A nanobody and its variants against a PWWP domain

The target is a bilaterian PWWP domain-containing protein: MEPLQLVWAKCRGYPWYPALIIDPKMPKGFIYNGVPLPVPPQDVLNLKKNYSHEPILYLVLFFDVKRTWQWLPPNKLELLGIDKAVDQAKMVESRKPTERKAVKKAFGDAMQFRKQVDGGK

The starting binder is a 117-residue nanobody: EVQLVESGGGLVQPGRSLTLSCAASGSISDIDAMGWYRQAPGKQRELVAAIALDNTYYADSVKGRFTISRDNAKNSIYLQMNSLRPEDTALYYCARFDPDVILYIYWGQGTQVTVSS

Folding the sequences together gives this model.
Amino acid sequence: MEPLQLVWAKCRGYPWYPALIIDPKMPKGFIYNGVPLPVPPQDVLNLKKNYSHEPILYLVLFFDVKRTWQWLPPNKLELLGIDKAVDQAKMVESRKPTERKAVKKAFGDAMQFRKQVDGGK
Amino acid sequence: EVQLVESGGGLVQPGRSLTLSCAASGSISDIDAMGWYRQAPGKQRELVAAIALDNTYYADSVKGRFTISRDNAKNSIYLQMNSLRPEDTALYYCARFDPDVILYIYWGQGTQVTVSS
């Protein structure tokens, strides 16, 4: 797993949700292939220590409405936009219509990010 | 709320230069990303140039000809367009990128640039 890869990310109590892996050391003002990226807030960076029992952690930024930040181990992450069957299964997994709608919208936002980055080479 | 006002568009001959300006109202910090998009008739809006702090980005089609700059004291960005070509003809939009929401963009109204012999 590398920074700037799109992933399905799993938090307790939520469905698998589209997110972006962010380099926690990313400098201010970074523009990735024409896409300006948000800088992780310091309070989010400080929270890494709460997961000291995990040998490997990734920082992710969710494509939810609030653009939530979270530290997650690799077993809570799966590549997004690689296997259509995996993506479709994740988008329909929740029994709650509001969650399915939110996940599908976030997936669309993730695909728009990929489109812009690929077009901005 | 931020409002963006573009100016400096016009009709110019191929090979000439033009400078676009975009004045922003409201609060803009040094870390905010801004840029220029353009939309030619029948085409989708495309990113031309972007600036965030000291970092810049240019589309391949304009690299070496266009220069984006920022004047924080005037809350303004500029696009210096040199060696203009007919294919640069488009409506040019000033854009402010949301600092937290990736690809959420606040748009100006646009200024027309026409490059014609």
């Amino acid at each position: 797993m590398e920074p700037l890869q799109l992933v399905w990310a799993k938090c307790r109590g939520y469905p698998w949700y589209p997110a972006l892996i962010i380099d926690p050391k990313m400098p201010k003002g970074f523009i990735y292939n024409g896409v300006p990226l948000p800088v992780p807030p310091q309070d989010v960076l400080n929270l890494k220590k709460n997961y000291s029992h995990e040998p490997i952690l990734y920082l992710v930024l969710f494509f939810d409405v609030k653009r939530t930040w979270q530290w997650l181990p690799p077993n809570k992450l799966e590549l997004l936009g690689i296997d259509k069957a995996v993506d479709q299964a994740k988008m329909v997994e929740s029994r709650k219509p509001t969650e399915r709608k939110a996940v599908k919208k976030a997936f669309g936002d993730a695909m728009q990010f990929r489109k812009q980055v690929d077009g901005g080479k | 709320e931020v409002q963006l006002v573009e100016s400096g568009g016009g009709l110019v001959q191929p090979g000439r230069s033009l400078t676009l300006s975009c004045a922003a109202s409201g609060s803009i910090s040094d870390i905010d990303a801004m840029g220029w998009y353009r939309q030619a008739p029948g085409k989708q809006r495309e990113l031309v140039a972007a600036i965030a702090l000291d970092n810049t980005y240019y589309a391949d089609s304009v690299k070496g000809r266009f220069t984006i700059s920022r004047d924080n004291a005037k809350n303004s960005i500029y696009l210096q367009m040199n060696s203009l070509r007919p294919e640069d003809t488009a409506l040019y939009y000033c854009a402010r990128f949301d600092p937290d929401v990736i690809l959420y963009i606040y748009w100006g109204q646009g200024t027309q640039v026409t490059v014609s012999s």

The site centres on the target loop from Lys28 to Pro38, which offers glycines, prolines and aliphatic side chains. It also takes in target residues from Leu61 to Arg67 and a helix bearing Gln112 and Phe113. Initially, the binder's CDR2 lies against target Lys28 to Gly34, its Ala33 and Phe97 meet target Pro36, and its Ile102 and Leu103 reach the helix.

Numbering runs sequentially along each chain, without an antibody scheme. All structures and binding outcomes here are computed, not measured.

1. The first variant swaps binder leucine 53 to methionine, aspartate 100 to asparagine and valine 101 to serine, and the predicted effect on binding is strongly negative. In the starting design, our first parent, Leu53 rests on target Lys28 and Gly29, Asp100 grazes target Pro38 and Arg67, and Val101 leans on that arginine. The variant has no reliable pose. Losing negative charge and nonpolar surface beside the arginine may contribute.

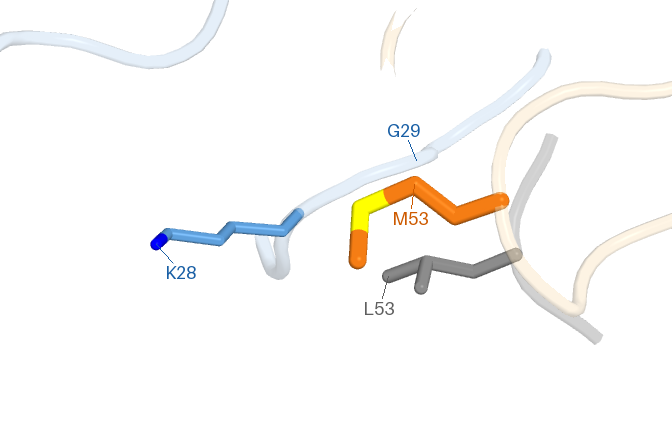
Leucine 53 to methionine, with the old side chain gray, the new one orange, and target Lys28 and Gly29 blue. Only one of the repeated predictions is pictured each time, with dashes for its possible hydrogen bonds; the text counts only contacts that most of the models share.

2. Take asparagine 55 to methionine, proline 99 to valine and aspartate 100 to tyrosine: this variant is predicted to bind far worse, with no settled placement. Binder Asn55 donates a hydrogen bond to the backbone of target Gly29, which a methionine side chain cannot do. That is a plausible cost, though the two CDR3 swaps near target Pro38 could also matter.

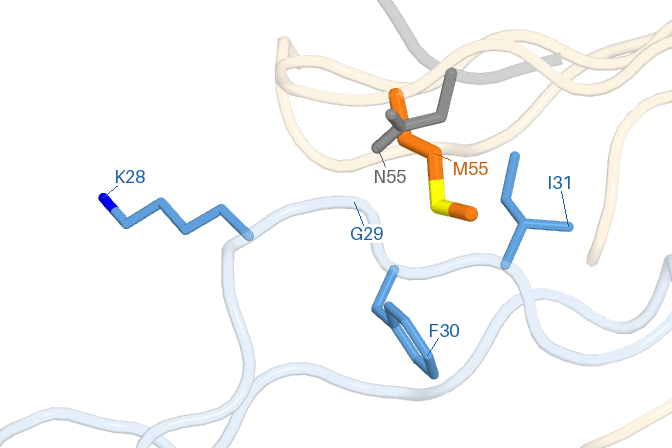
Asparagine 55 to methionine, with target Lys28 through Ile31.

3. Swapping isoleucine 31 to aspartate, phenylalanine 97 to leucine and proline 99 to valine is estimated to boost binding greatly. Where binder Ile31 had no lasting contact, Asp31 forms a salt bridge with target Lys28. Leu97 keeps the contact with target Pro36, and Val99 sits against target Pro38, which the old proline only brushed. Binder Ile102 also trades target Phe113 for Phe63. Charge pairing and a closer nonpolar fit may both help, and all three swaps enter the new parent.

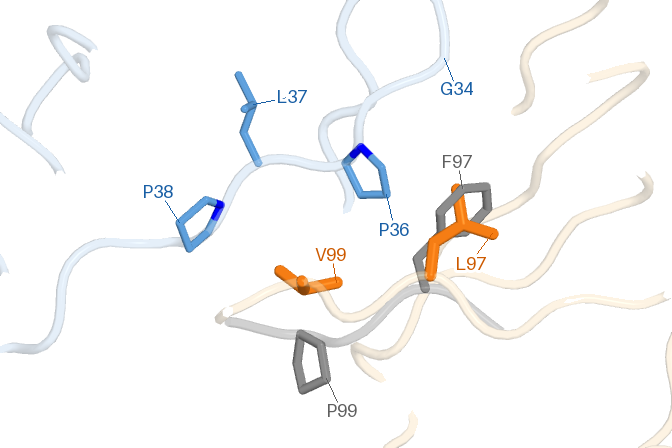
Phenylalanine 97 to leucine and proline 99 to valine, with target Pro36 through Pro38.

4. The binder bearing valine 99 to alanine falls far short of the parent in predicted binding. No dependable pose emerges, and I suspect a lone methyl group is too short to cover target Pro38 as valine does.

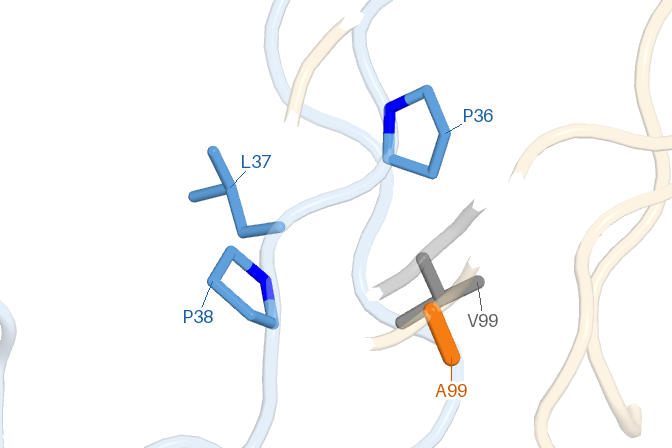
Valine 99 to alanine, with target Pro36, Leu37 and Pro38.

5. With alanine 52 to isoleucine, valine 101 to arginine and leucine 103 to glycine, the binder is expected to associate less readily than the parent. Positions 52 and 101 keep their partners. Leu103, however, lay against target Val35, Asp109, Gln112 and Phe113, whereas glycine offers only a backbone hydrogen bond to target Gln116. Binder Gln44 also loses its hydrogen bond to target Lys115. Reduced contact with the helix is the likely cost.

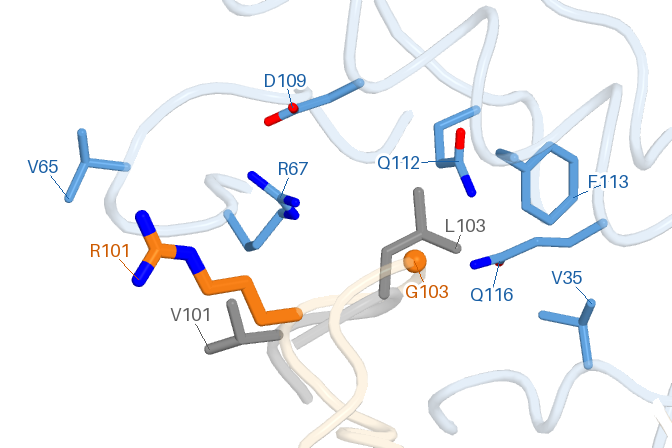
Leucine 103 to glycine and valine 101 to arginine, with target Arg67, Gln112, Phe113 and Gln116.

6. Once isoleucine 102 to aspartate, aspartate 31 to tryptophan and alanine 52 to tryptophan are introduced, the modelled interaction weakens sharply and the pose becomes uncertain. The swaps remove the charge paired with target Lys28 and add bulk beside target Gly29 and Ile31. They also put a carboxylate where isoleucine met target Pro38, Leu61 and Phe63, probably an expensive place to bury charge.

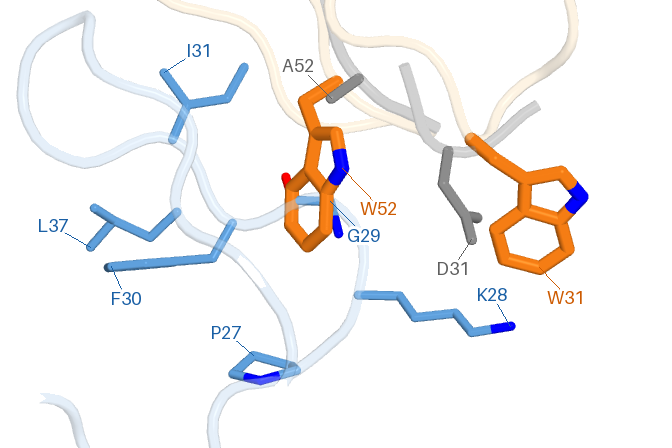
Alanine 52 and aspartate 31, each to tryptophan, laid onto the parent's pose with target Lys28 through Ile31.

7. The computed effect of alanine 33 to phenylalanine on binding is strongly negative. This CDR1 alanine already touches target Pro36, so there may be no room for a ring, although the variant gives no trustworthy pose in which to check.

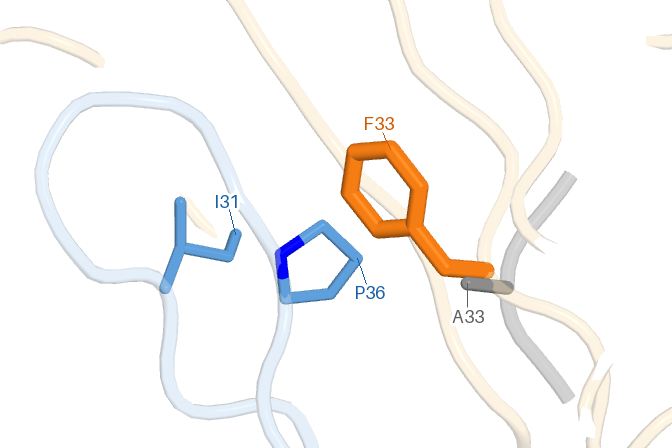
Alanine 33 to phenylalanine, with target Ile31 and Pro36.

8. Now valine 99 to tyrosine: the variant is predicted to bind far worse and finds no clear position on the target. Compact valine fits against target Pro38, and a long phenolic side chain probably crowds that loop.

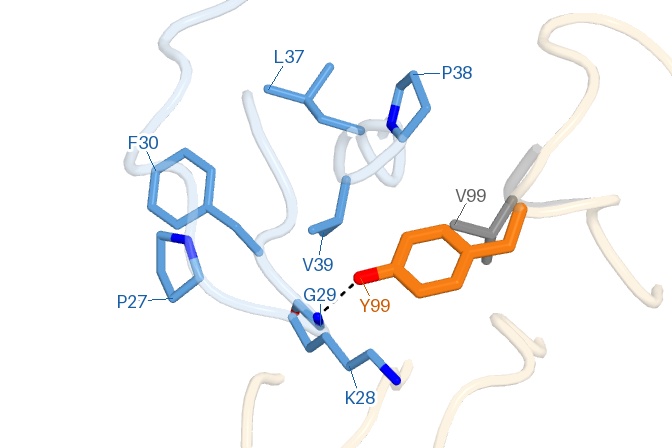
Valine 99 to tyrosine, with target Lys28, Phe30, Leu37 and Pro38.

9. Swapping alanine 52 to phenylalanine is estimated to improve binding. The ring keeps alanine's contacts with target Gly29 and Ile31 and extends to target Pro36. Aromatic faces sit well against proline, which may explain the gain. Binder Asp31 loses its close packing with target Lys28 but retains the salt bridge. This variant becomes the parent.

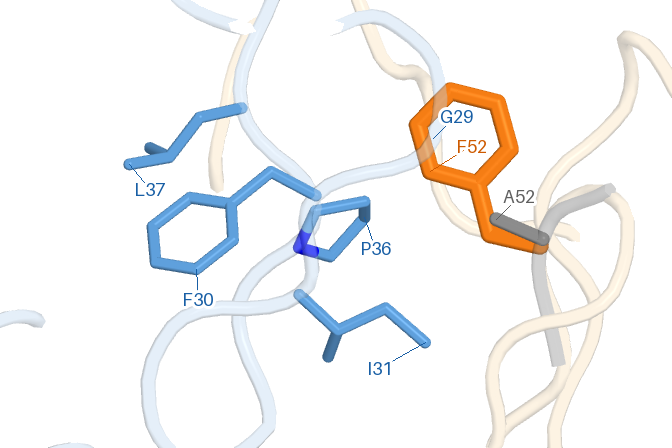
Alanine 52 to phenylalanine, with target Gly29, Ile31 and Pro36.

10. The binder bearing isoleucine 102 to tyrosine is predicted to underperform the parent badly, and lacks a convincing pose. Ile102 nestles among target Pro38, Leu61 and Phe63 while its backbone hydrogen-bonds to target Arg67. Tyrosine is presumably too long, or too polar at its tip, for that arrangement.

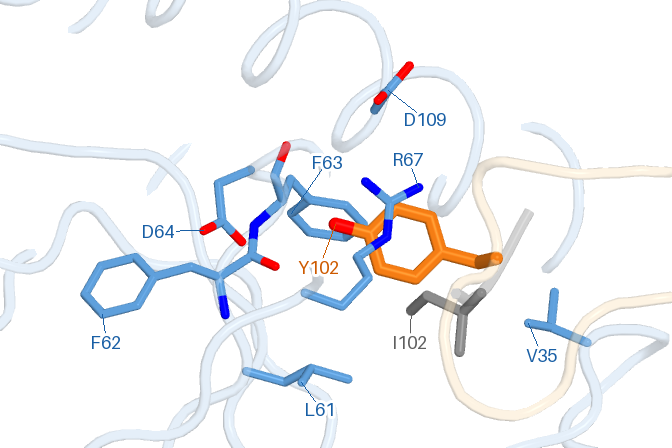
Isoleucine 102 to tyrosine, laid onto the parent's pose with target Leu61, Phe63 and Arg67.

11. With aspartate 31 to tryptophan, valine 99 to leucine and valine 101 to proline, the binder is expected to associate much less readily. The salt bridge to target Lys28 is no longer possible, the side chain facing target Pro38 grows, and proline constrains the binder backbone beside target Arg67. Without a reliable pose, I cannot apportion the damage.

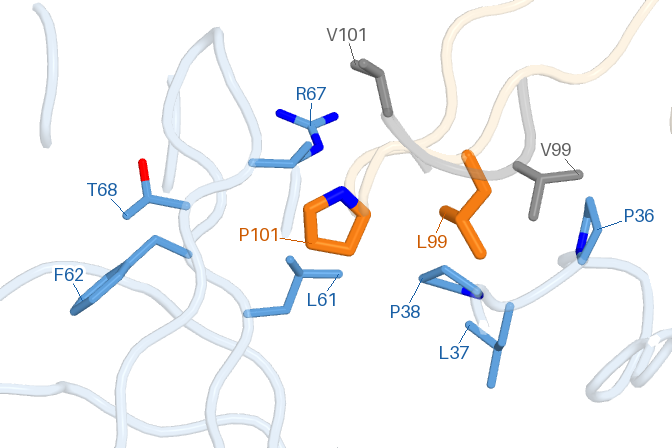
Valine 99 to leucine and valine 101 to proline, laid onto the parent's pose with target Pro38 and Arg67.

12. Once phenylalanine 52 to isoleucine and valine 101 to arginine are introduced, the modelled interaction strengthens. Ile52 keeps target Gly29 and Ile31 but gives up Pro36, while Arg101 lies against target Arg67, as valine did, despite the like charges. The gain may come from neighbours: binder Ile102 regains target Phe113, and binder Tyr104 meets target Arg67 and hydrogen-bonds to the backbone of target Val65. Binder Leu103 does lose target Val35. Both swaps are carried forward. This parent differs from variant 5 only at position 103, which pins that variant's deficit on the glycine.

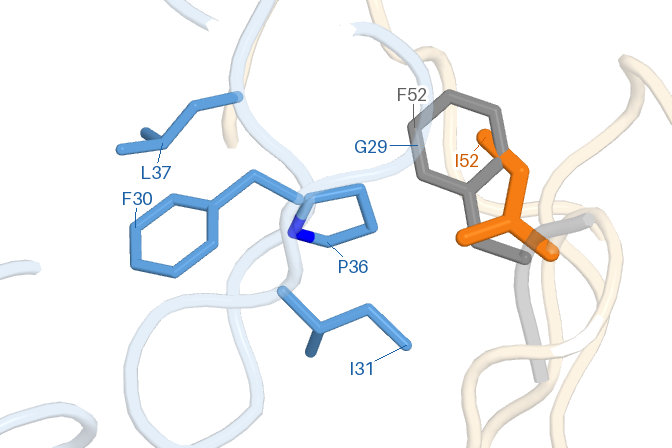
Phenylalanine 52 to isoleucine, with target Gly29, Ile31 and Pro36.

13. The combined effect of leucine 53 to arginine, aspartate 100 to tyrosine and leucine 103 to alanine on predicted binding is strongly negative, leaving no well-defined pose. Arginine may repel target Lys28, on which Leu53 rested. Tyrosine removes an acid near target Arg67, and alanine probably cannot reach target Asp109, Gln112 and Phe113 as Leu103 does. Any of these could contribute.

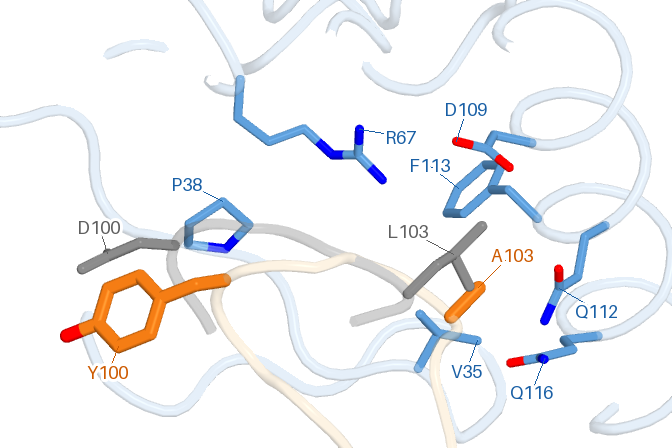
Leucine 103 to alanine and aspartate 100 to tyrosine, with target Pro38, Arg67, Gln112 and Phe113.

14. Consider aspartate 31 to lysine, leucine 103 to methionine and tyrosine 104 to tryptophan: this variant is predicted to bind worse. Binder Lys31 cannot pair with target Lys28 and makes no stable contact. Met103 keeps target Gln112 and Phe113 but exchanges Asp109 for Val35. Trp104 touches target Val65, without tyrosine's hydrogen bond or its contact with target Arg67, and binder Ile102 loses target Phe113. The missing polar interactions seem the simplest explanation.

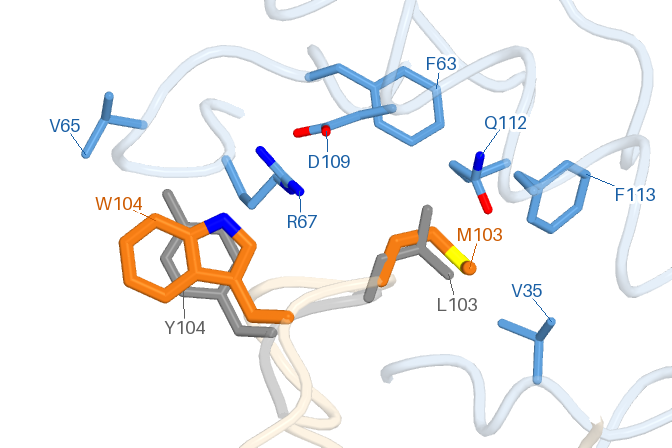
Leucine 103 to methionine and tyrosine 104 to tryptophan, with target Val35, Val65, Arg67 and Phe113.

15. Swapping leucine 97 to phenylalanine is estimated to diminish binding. Both side chains meet target Pro36, so the contacts do not explain the difference. This lone reversal does suggest that leucine contributed to the gain in variant 3.

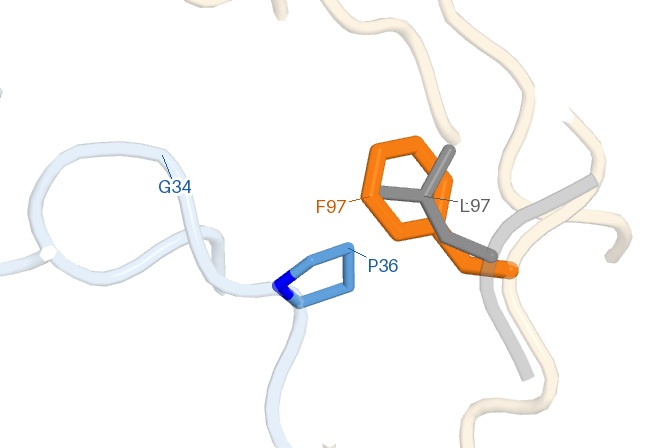
Leucine 97 to phenylalanine, with target Gly34 and Pro36.

16. The binder bearing valine 99 to phenylalanine is predicted to fare far worse than the parent, with no credible pose. Since it behaves like the tyrosine variant, bulk beside target Pro38 is a likelier problem than tyrosine's hydroxyl.

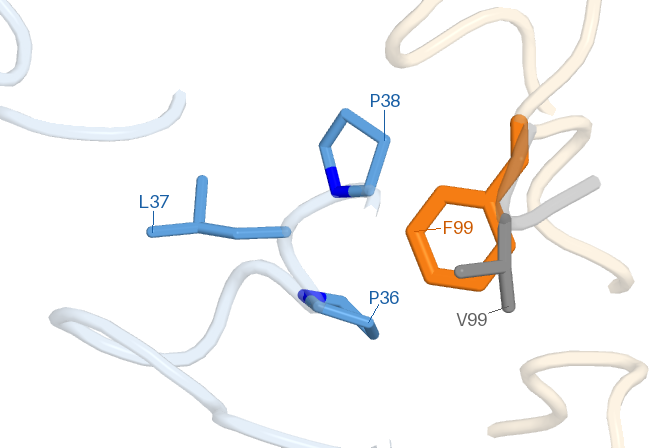
Valine 99 to phenylalanine, with target Pro36, Leu37 and Pro38.

The best design overall is variant 12, which has a confidently modelled interface and is predicted to bind far better than the start. It differs by Asp31, Ile52, Leu97, Val99 and Arg101: EVQLVESGGGLVQPGRSLTLSCAASGSISDDDAMGWYRQAPGKQRELVAAIILDNTYYADSVKGRFTISRDNAKNSIYLQMNSLRPEDTALYYCARLDVDRILYIYWGQGTQVTVSS

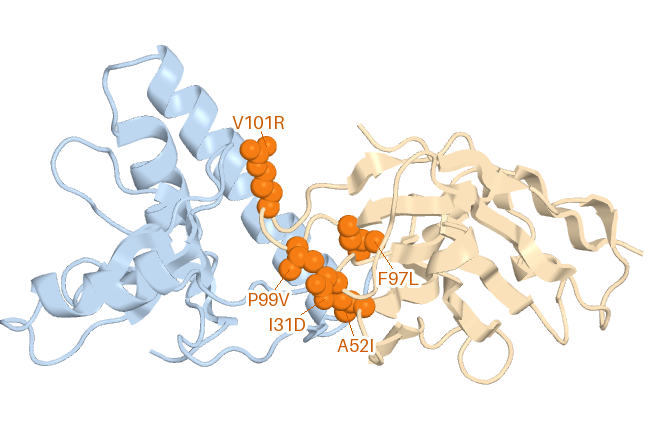
The whole final complex, with the target pale blue, the binder pale orange and side chains that differ from the start as orange spheres.

The predictions favor closely sized aliphatic side chains in CDR3: Leu97 on target Pro36, Val99 on target Pro38, Ile102 against target Leu61, Phe63 and Phe113, and Leu103 along the helix. Binder position 33 does better small, while position 52 accepts phenylalanine or, alongside Arg101, isoleucine. Around this core, the best model keeps polar links from binder Asp31 to target Lys28, and from binder Asn55 and Tyr104 to the target backbone, though these positions were only changed in combination.

The predictions argue against aromatic rings at binder positions 33, 97, 99 and 102, and against shrinking 99 or 103. More tentatively, they favor keeping the acids at 31 and 100 and avoiding charge at 53 and 102.